The target is a DUF2528 family protein from Burkholderia, with this sequence: MKKIYELTYADGYRMKVEIDHSIMTDEQLHEINSFWGGAASRAARDGVLNAVLMMFCTTFMDACIEFMDPVAAFDKGDIEGWPPISGTHGIRVVDFEPFDFEPENVDVREVM

The first template, meaning the best design so far, is a nanobody: EVQLVESGGGLVQAGGSLRLSCVASGIDIKRAEMAWYRQPPGNERDWVATIFLSFTSYADSVKGRFTVSRDNAKNTLYLQMNSLEPEDTATYYCWDYRNRIWGQGTLVTVSS

Computed backbone of the complex, before any changes:
Amino acid sequence: MKKIYELTYADGYRMKVEIDHSIMTDEQLHEINSFWGGAASRAARDGVLNAVLMMFCTTFMDACIEFMDPVAAFDKGDIEGWPPISGTHGIRVVDFEPFDFEPENVDVREVM
Amino acid sequence: EVQLVESGGGLVQAGGSLRLSCVASGIDIKRAEMAWYRQPPGNERDWVATIFLSFTSYADSVKGRFTVSRDNAKNTLYLQMNSLEPEDTATYYCWDYRNRIWGQGTLVTVSS
Repeated sequence: MKKIYELTYADGYRMKVEIDHSIMTDEQLHEINSFWGGAASRAARDGVLNAVLMMFCTTFMDACIEFMDPVAAFDKGDIEGWPPISGTHGIRVVDFEPFDFEPENVDVREVM
Repeated sequence: EVQLVESGGGLVQAGGSLRLSCVASGIDIKRAEMAWYRQPPGNERDWVATIFLSFTSYADSVKGRFTVSRDNAKNTLYLQMNSLEPEDTATYYCWDYRNRIWGQGTLVTVSS
């Protein structure tokens, strides 16, 4: 069964991820979660699906800074600890906001 | 020290099959994110396939013909190549993403 999850980082960044739960099973979610330290604590606190999606969102945001094509970077294995995200393994990035990290977008204001 | 040693290359007729091996030392291949790349004569290295945990991905040009796998007990990465075409002629390298190291390569020549 495919489900779409909207991931929001602190009201500022949004993306949508499709999970095909018939392919991305609980076992595979635990494999991803367990690659990083603190897995049991994250799974107990948030559940394994949410733990993976929360880490994925921030990892994807970082990839957007480093790579011109973050989806391709995941698919080639350039992002340590994550599967391909084009849907073959049941995780597919459906939509994401452009991450515009340029000086021109900085506003300066003096404060007292 | 991490070392990767490829083997299994050779001359094969079009339509044939070949299995490449990459023996790793200094890393635990079970937890590693690793890939096969190939360098056709006179060209740059091209990504072929990646394996991480239970997840695999493939370049479009080899999907359905090539299979990446590993034997954790032998600490060895494999590339099974079926339905070989002359365009598959290249030096094949294994790659470890974490340590950013290449093996020495193994030459595959596919004759028509």

Structures and binding effects alike are computed, with a model's rating of the interface standing in for any measurement. Residues are counted sequentially along each chain, not by an antibody numbering scheme.

## Round 1: F52P + S54I + F55W

It is through F52P + S54I + F55W that the binder is modified, and its predicted affinity for the target falls. All three positions lie in the second binding loop, CDR2. In the template, F52 packs against the target's F35, G81 and W82, S54 hydrogen-bonds to the target's E31, and F55 touches the target's M24, Q28, I32, P83 and H89. The model gives no reliable pose for the variant, so its new contacts can't be read. One likely factor is that isoleucine's side chain cannot hydrogen-bond to E31, but the three substitutions can't be separated. The template is unchanged.

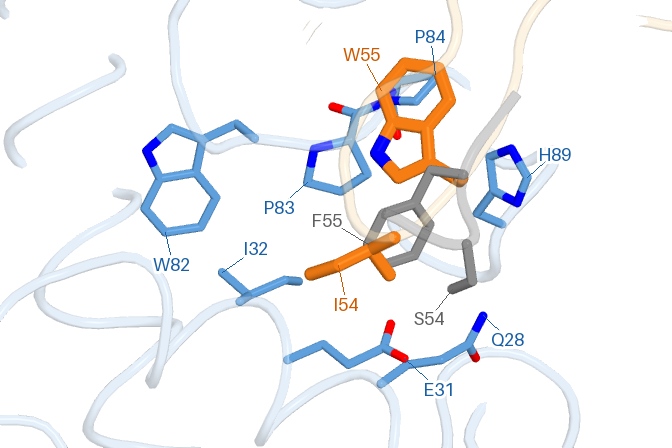
Binder substitutions F55W and S54I, old side chains gray and new ones orange, laid onto the earlier pose near the target's E31, I32, P83 and H89 in blue. Here and below, any dashes link polar atoms that lie close in one sampled model; only those that persist from model to model count as bonds in the text.

## Round 2: L53T

Introducing L53T is predicted to lower binding to the target. L53, also in CDR2, rests against the target's E31 in the template. Threonine is smaller and more polar than leucine, so it probably offers less greasy surface to pack with. The variant's own pose is too uncertain to show what replaces the old contact. L53 stays in the template.

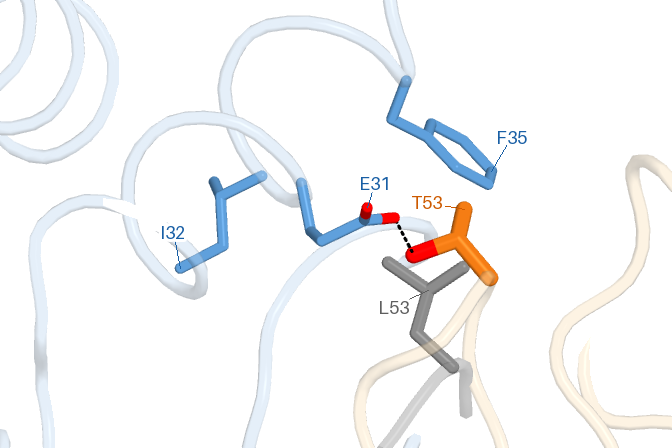
L53T on the binder, with the target's E31, I32 and F35.

## Round 3: F52S

For the F52S variant, the modelled interface with the target binds worse. This time position 52 changes alone, so the drop belongs to it. The template's F52 lies against the target's F35, G81 and W82, two of them aromatic. Serine is small and polar, and the likely cost is the loss of that broad hydrophobic contact. No trustworthy pose shows where the serine goes. F52 is kept.

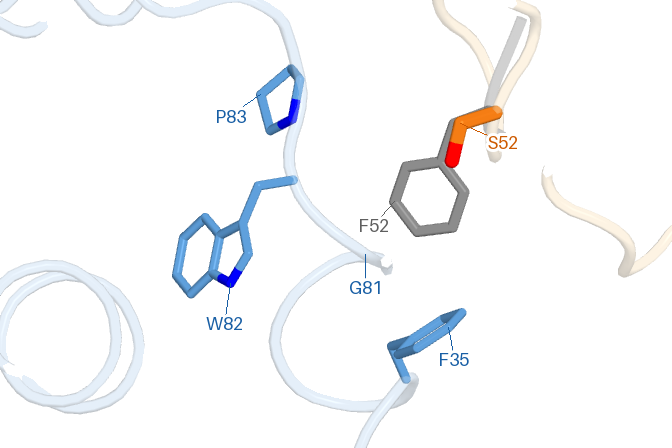
F52S on the binder, with the target's F35, G81, W82 and P83.

## Round 4: T56P

Of the two, the template and the T56P variant, the better predicted binder of the target is the variant. T56 sits in CDR2, where its backbone hydrogen-bonds to the target's H89. Proline keeps that backbone bond and also packs on H89. Elsewhere, the binder's Y37 now packs on the target's K76, and the binder's W47 hydrogen-bonds to K76's backbone. The added contact with H89 probably helps, since proline offers a nonpolar surface without costing the existing bond. T56P joins the template.

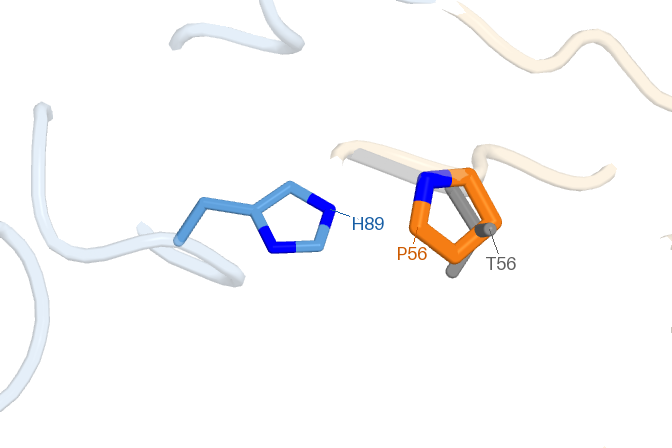
T56P on the binder, beside the target's H89.

## Round 5: F52N + F55L + S57Y

It is through F52N + F55L + S57Y that the binder is modified, and its predicted affinity for the target falls by a wide margin. F52 and F55 still make the aromatic contacts described in round 1. S57, near the end of CDR2, hydrogen-bonds to the backbone of the target's D75 and packs on the target's P84. The variant's contacts can't be resolved. Both phenylalanines lose their rings here, a plausible source of the damage, though S57Y could share the blame. The template carries on without these changes.

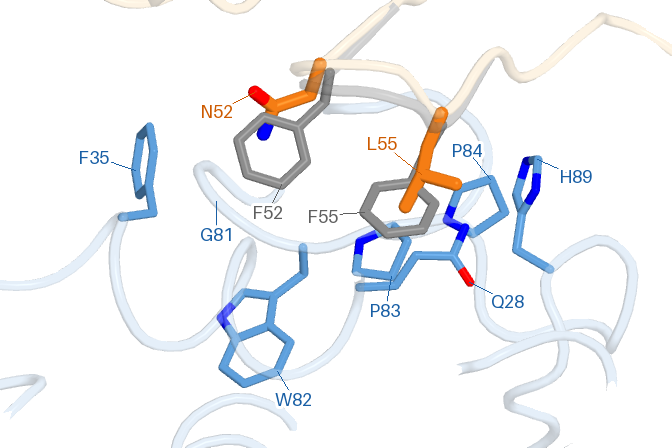
F55L and F52N on the binder, laid onto the earlier pose, with the target's Q28, F35, W82, P83 and H89.

## Round 6: E33R + Y97K

Introducing E33R + Y97K is predicted to lower binding to the target greatly. E33, in the first loop (CDR1), hydrogen-bonds to the backbone of the target's G81. Y97, in the third loop (CDR3), hydrogen-bonds to the backbone of the target's D78 and packs on D78 and E80. Two positive charges might seem welcome beside those acidic target residues, so charge alone doesn't account for the result. With no dependable pose, the contacts don't explain it either. E33 and Y97 remain.

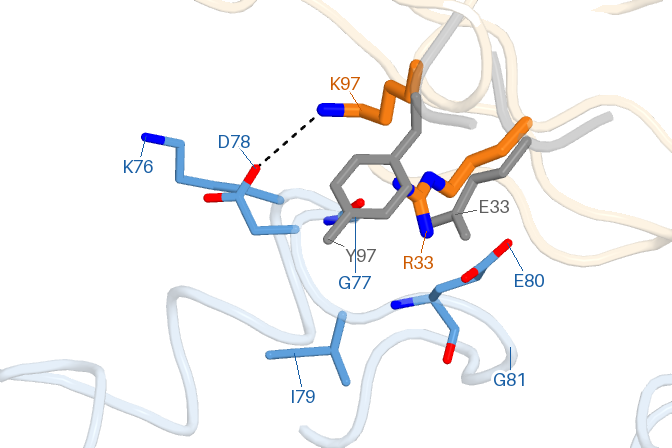
E33R and Y97K on the binder, with the target's G77, D78, E80 and G81.

## Round 7: S57D + Y97K

For the S57D + Y97K variant, the modelled interface with the target binds far worse. S57 again starts with its bond to the backbone of the target's D75 and its packing on the target's P84, while Y97 contacts the target's D78 and E80. Y97K is common to this round and the last, which makes the loss of the tyrosine ring a suspect, but neither round tests it alone. The model leaves the new arrangement unsettled. Neither substitution enters the template.

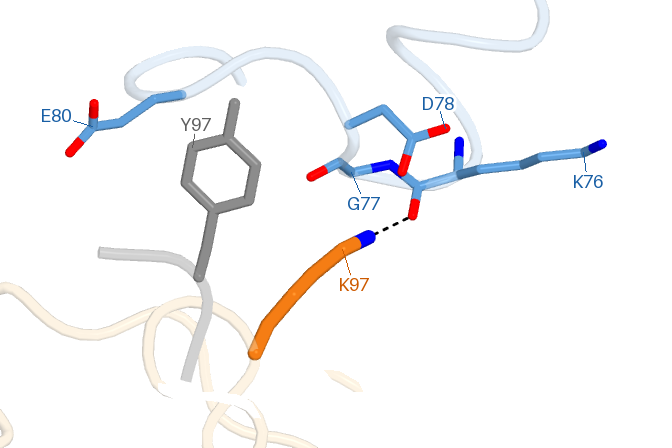
Y97K on the binder, with the target's K76, G77, D78 and E80.

## Round 8: L53W + S54K + R98N

Of the two, the template and the L53W + S54K + R98N variant, the better predicted binder of the target is the template, by a wide margin. L53 packs on the target's E31, and S54 hydrogen-bonds to the same residue. R98, in CDR3, forms a salt bridge with the target's E80. Asparagine is uncharged and cannot maintain that salt bridge, which probably contributes to the loss. How much comes from the two CDR2 changes is unknown, as the variant's pose is unclear. All three original residues stay.

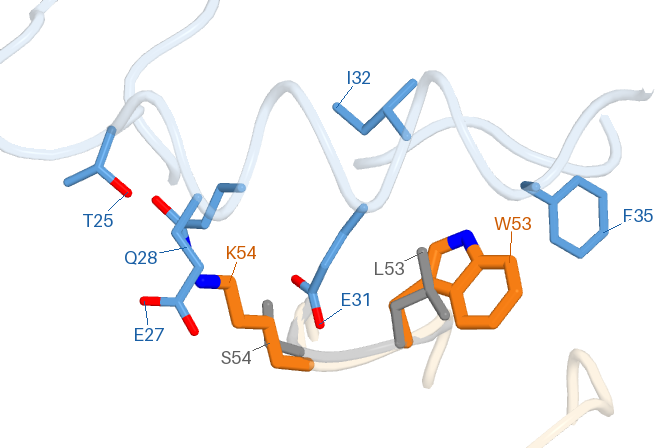
L53W and S54K on the binder, laid onto the earlier pose, with the target's E27, Q28, E31 and F35.

## Round 9: F52Y + R98N

It is through F52Y + R98N that the binder is modified, and its predicted affinity for the target falls steeply. Tyrosine keeps an aromatic ring at position 52 but adds a polar hydroxyl where phenylalanine packs on the target's F35, G81 and W82. R98N again removes the charge that pairs with the target's E80, the clearer chemical loss of the two. Since no firm pose emerges and the substitutions arrive together, F52Y can't be judged by itself. The template retains F52 and R98.

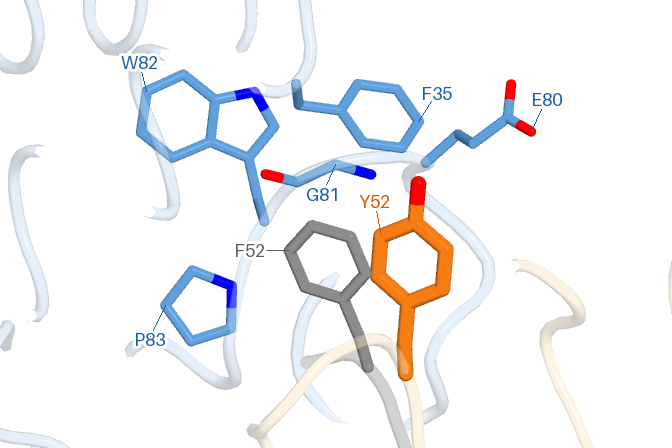
F52Y on the binder, with the target's F35, E80, G81, W82 and P83.

## Round 10: F52M + L53I

Introducing F52M + L53I is predicted to lower binding to the target greatly. Both newcomers are hydrophobic, like the residues they replace. The template's F52 meets the target's F35, G81 and W82, while its neighbor L53 meets the target's E31. Methionine has no ring to set against those aromatic target residues, which may be part of the problem. Which change matters more is open, and the variant's contacts are not clear enough to help. F52 and L53 hold their places.

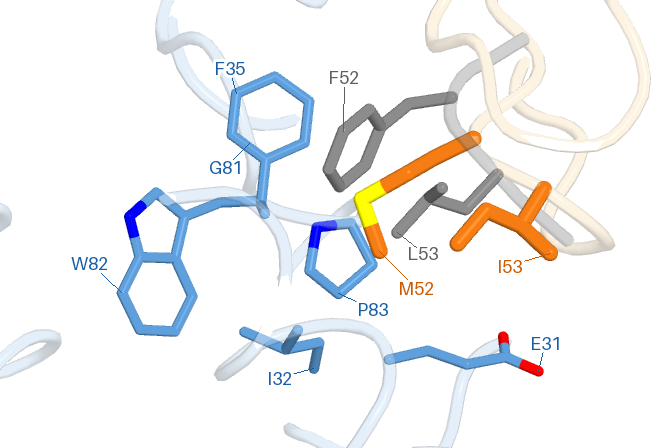
F52M and L53I on the binder, with the target's E31, F35, G81 and W82.

## Round 11: F52I + L53F + S54D

For the F52I + L53F + S54D variant, the modelled interface with the target binds far worse. The template's S54 hydrogen-bonds to the target's E31, against which L53 also packs, and F52 covers the target's F35, G81 and W82. Aspartate would bring a negative charge toward the negatively charged E31, so repulsion is a reasonable suspicion. Still, three neighboring residues change at once, and the prediction provides no secure pose to divide the effect. The template is left alone.

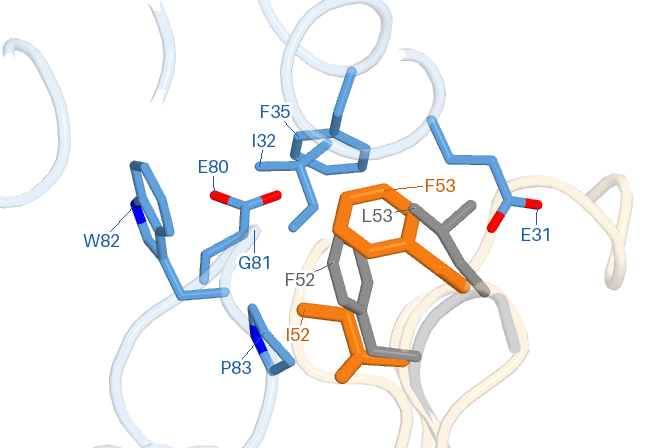
F52I and L53F on the binder, laid onto the earlier pose, with the target's E31, F35, G81 and W82.

## Round 12: E33R + S57D

Of the two, the template and the E33R + S57D variant, the better predicted binder of the target is the variant, by a wide margin. E33's bond to the backbone of the target's G81 gives way to R33, which packs on the target's G77 and hydrogen-bonds to the backbones of I79 and W82. S57's bond to the backbone of the target's D75 gives way to D57, which hydrogen-bonds to the target's H89 and packs on H89 and P84.

The binder's R31 also gains packing on the target's F35 and a bond to its backbone, while Y37 and W47 lose contacts around the target's D75 and K76. Arginine's longer, polar side chain probably helps it reach more partners, but the gain belongs to the pair. Both substitutions join the template.

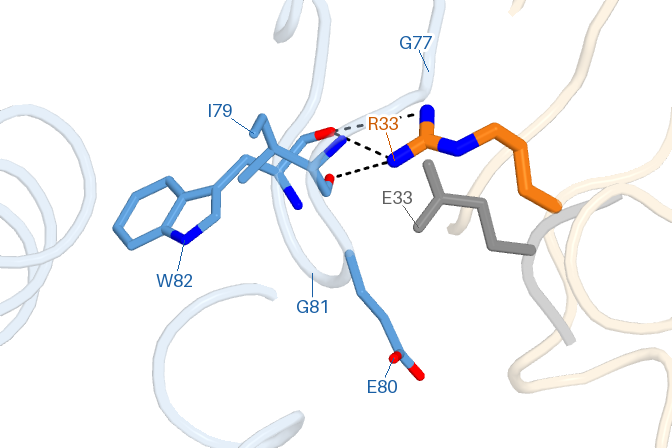
E33R on the binder, with the target's G77, I79, E80, G81 and W82.

## Round 13: D28S + A32S + Y97K

It is through D28S + A32S + Y97K that the binder is modified, and its predicted affinity for the target holds about steady. D28 and A32, in CDR1, have no steady target contact before or after. Y97 now has only a faint touch on the target's K76 and G77. Lysine packs on G77 and forms a salt bridge with the target's D78, as opposite charges can, and the binder's R33 adds a bond to G77's backbone. Why these extra contacts bring no overall gain is not apparent. The template stays as it was.

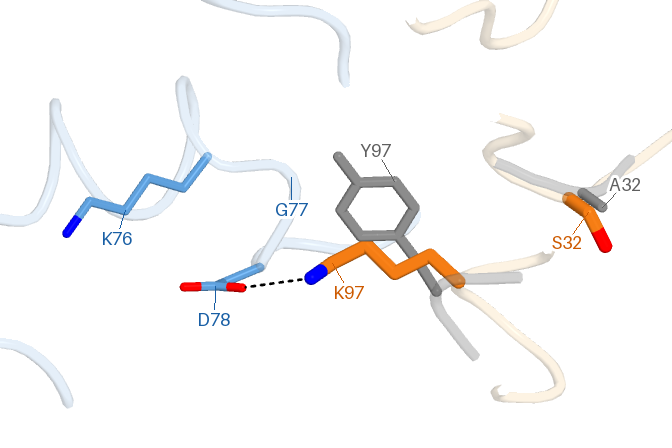
Y97K and A32S on the binder, with the target's K76, G77 and D78.

## Round 14: R33Q + F55A + D57S

Introducing R33Q + F55A + D57S is predicted to lower binding to the target greatly. R33 bonds to the backbones of the target's I79 and W82, F55 packs among the target's M24, Q28, I32, P83 and H89, and D57 bonds to H89. Alanine is far smaller than phenylalanine, so much of F55's hydrophobic contact is probably lost. The other two changes may also contribute, and the variant's pose is too doubtful to tell. R33, F55 and D57 all stay.

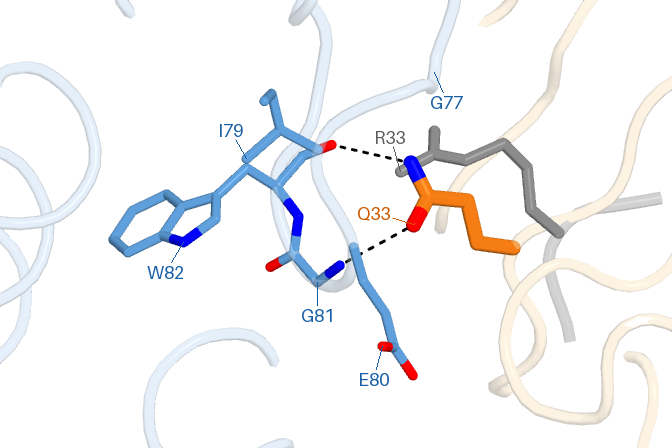
R33Q on the binder, with the target's G77, I79, E80, G81 and W82.

## Round 15: I29V + M34L + R100K

For the I29V + M34L + R100K variant, the modelled interface with the target binds better. I29 and M34 belong to CDR1 and R100 to CDR3, and none has a steady target contact before or after. Each swap is conservative: hydrophobic for hydrophobic, positive for positive. The contacts don't explain the improvement, and nothing shows which substitution matters. All three enter the template as a set.

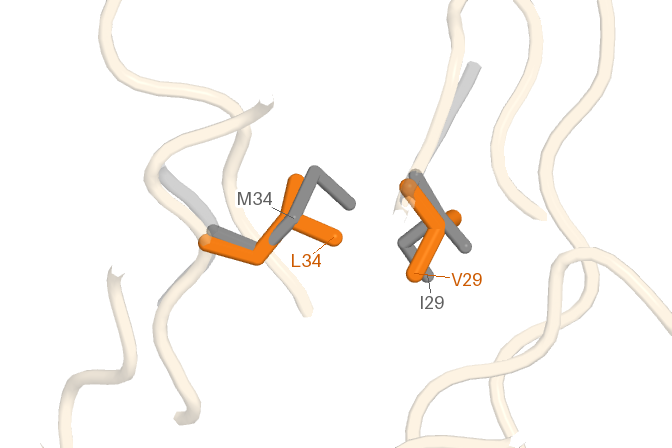
I29V and M34L on the binder, with no target residue close enough to be drawn.

## Round 16: F55L

Of the two, the template and the F55L variant, the better predicted binder of the target is the template, by a wide margin. Here position 55 is tested alone. F55 packs against the target's M24, Q28, I32, P83 and H89. Leucine is still hydrophobic but smaller and without a ring, so it probably fills this site less well. The replacement's contacts can't be read with confidence. F55 remains.

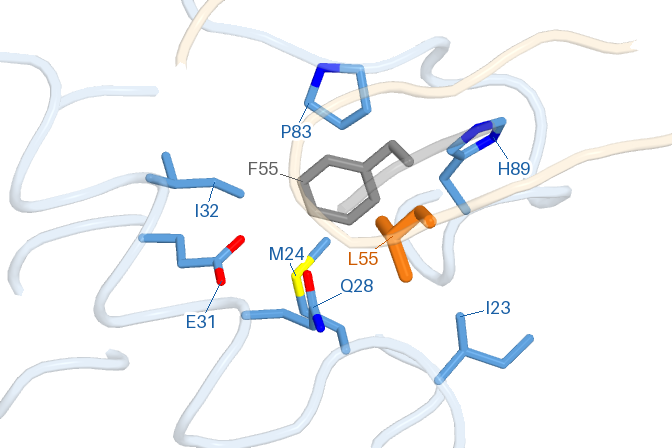
F55L on the binder, with the target's M24, Q28, I32, P83 and H89.

## Round 17: D57E

It is through D57E that the binder is modified, and its predicted affinity for the target falls. D57 hydrogen-bonds to the target's H89 and packs on it. Glutamate keeps the negative charge and both contacts, and even adds packing on the target's P84. The listed contacts therefore don't explain the drop. The one sure difference is a slightly longer side chain, which may suit the site less well. D57 stays.

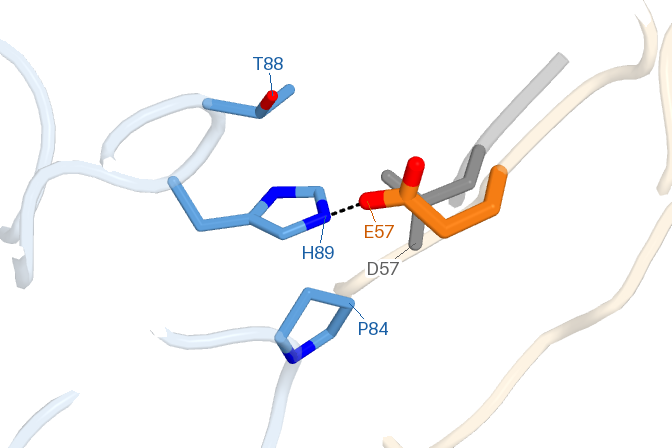
D57E on the binder, with the target's P84, T88 and H89.

## The final design

The best design is the template from round 15, carrying T56P, E33R, S57D, I29V, M34L and R100K. Its predicted binding is far better than the starting nanobody's: EVQLVESGGGLVQAGGSLRLSCVASGIDVKRARLAWYRQPPGNERDWVATIFLSFPDYADSVKGRFTVSRDNAKNTLYLQMNSLEPEDTATYYCWDYRNKIWGQGTLVTVSS

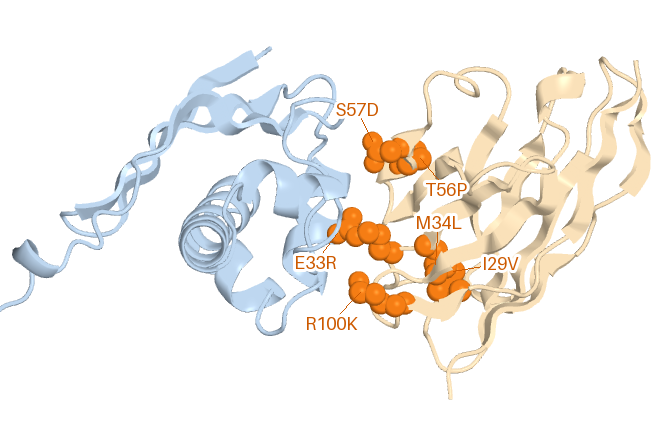
The whole final complex, target in pale blue and binder in pale orange, with the side chains that differ from the start as orange spheres.

## What this target wants from a binder

The predictions favor a hydrophobic CDR2 at the center of the interface. Position 55 wants phenylalanine against the target's M24, I32, P83 and H89: leucine alone costs a lot. Position 52 also favors phenylalanine, beside the target's F35 and W82. Serine alone weakens binding there, and every other replacement fell too, though always in company. Leucine at 53 is preferred to threonine. Serine at 54 suits the target's E31, but its replacements were only tested in groups.

Around that center, polar and charged residues do more specific work. Arginine at 33 and aspartate at 57 are favored together, the first reaching backbone on the target's G77–W82 stretch, the second bonding to the target's H89. Their separate shares are unknown, but lengthening the aspartate to glutamate is predicted to hurt. Proline at 56 is a gain by itself. Arginine at 98 is worth keeping for its salt bridge with the target's E80, although its loss was never tested alone.

Position 97 depends on context: lysine accompanied two large losses, then proved neutral in a group once 33 and 57 had changed. The set at 29, 34 and 100 helps for reasons the contacts don't reveal.

What to avoid, on these predictions, is trading CDR2's large hydrophobic side chains for small or polar ones, or giving up the charge at 98.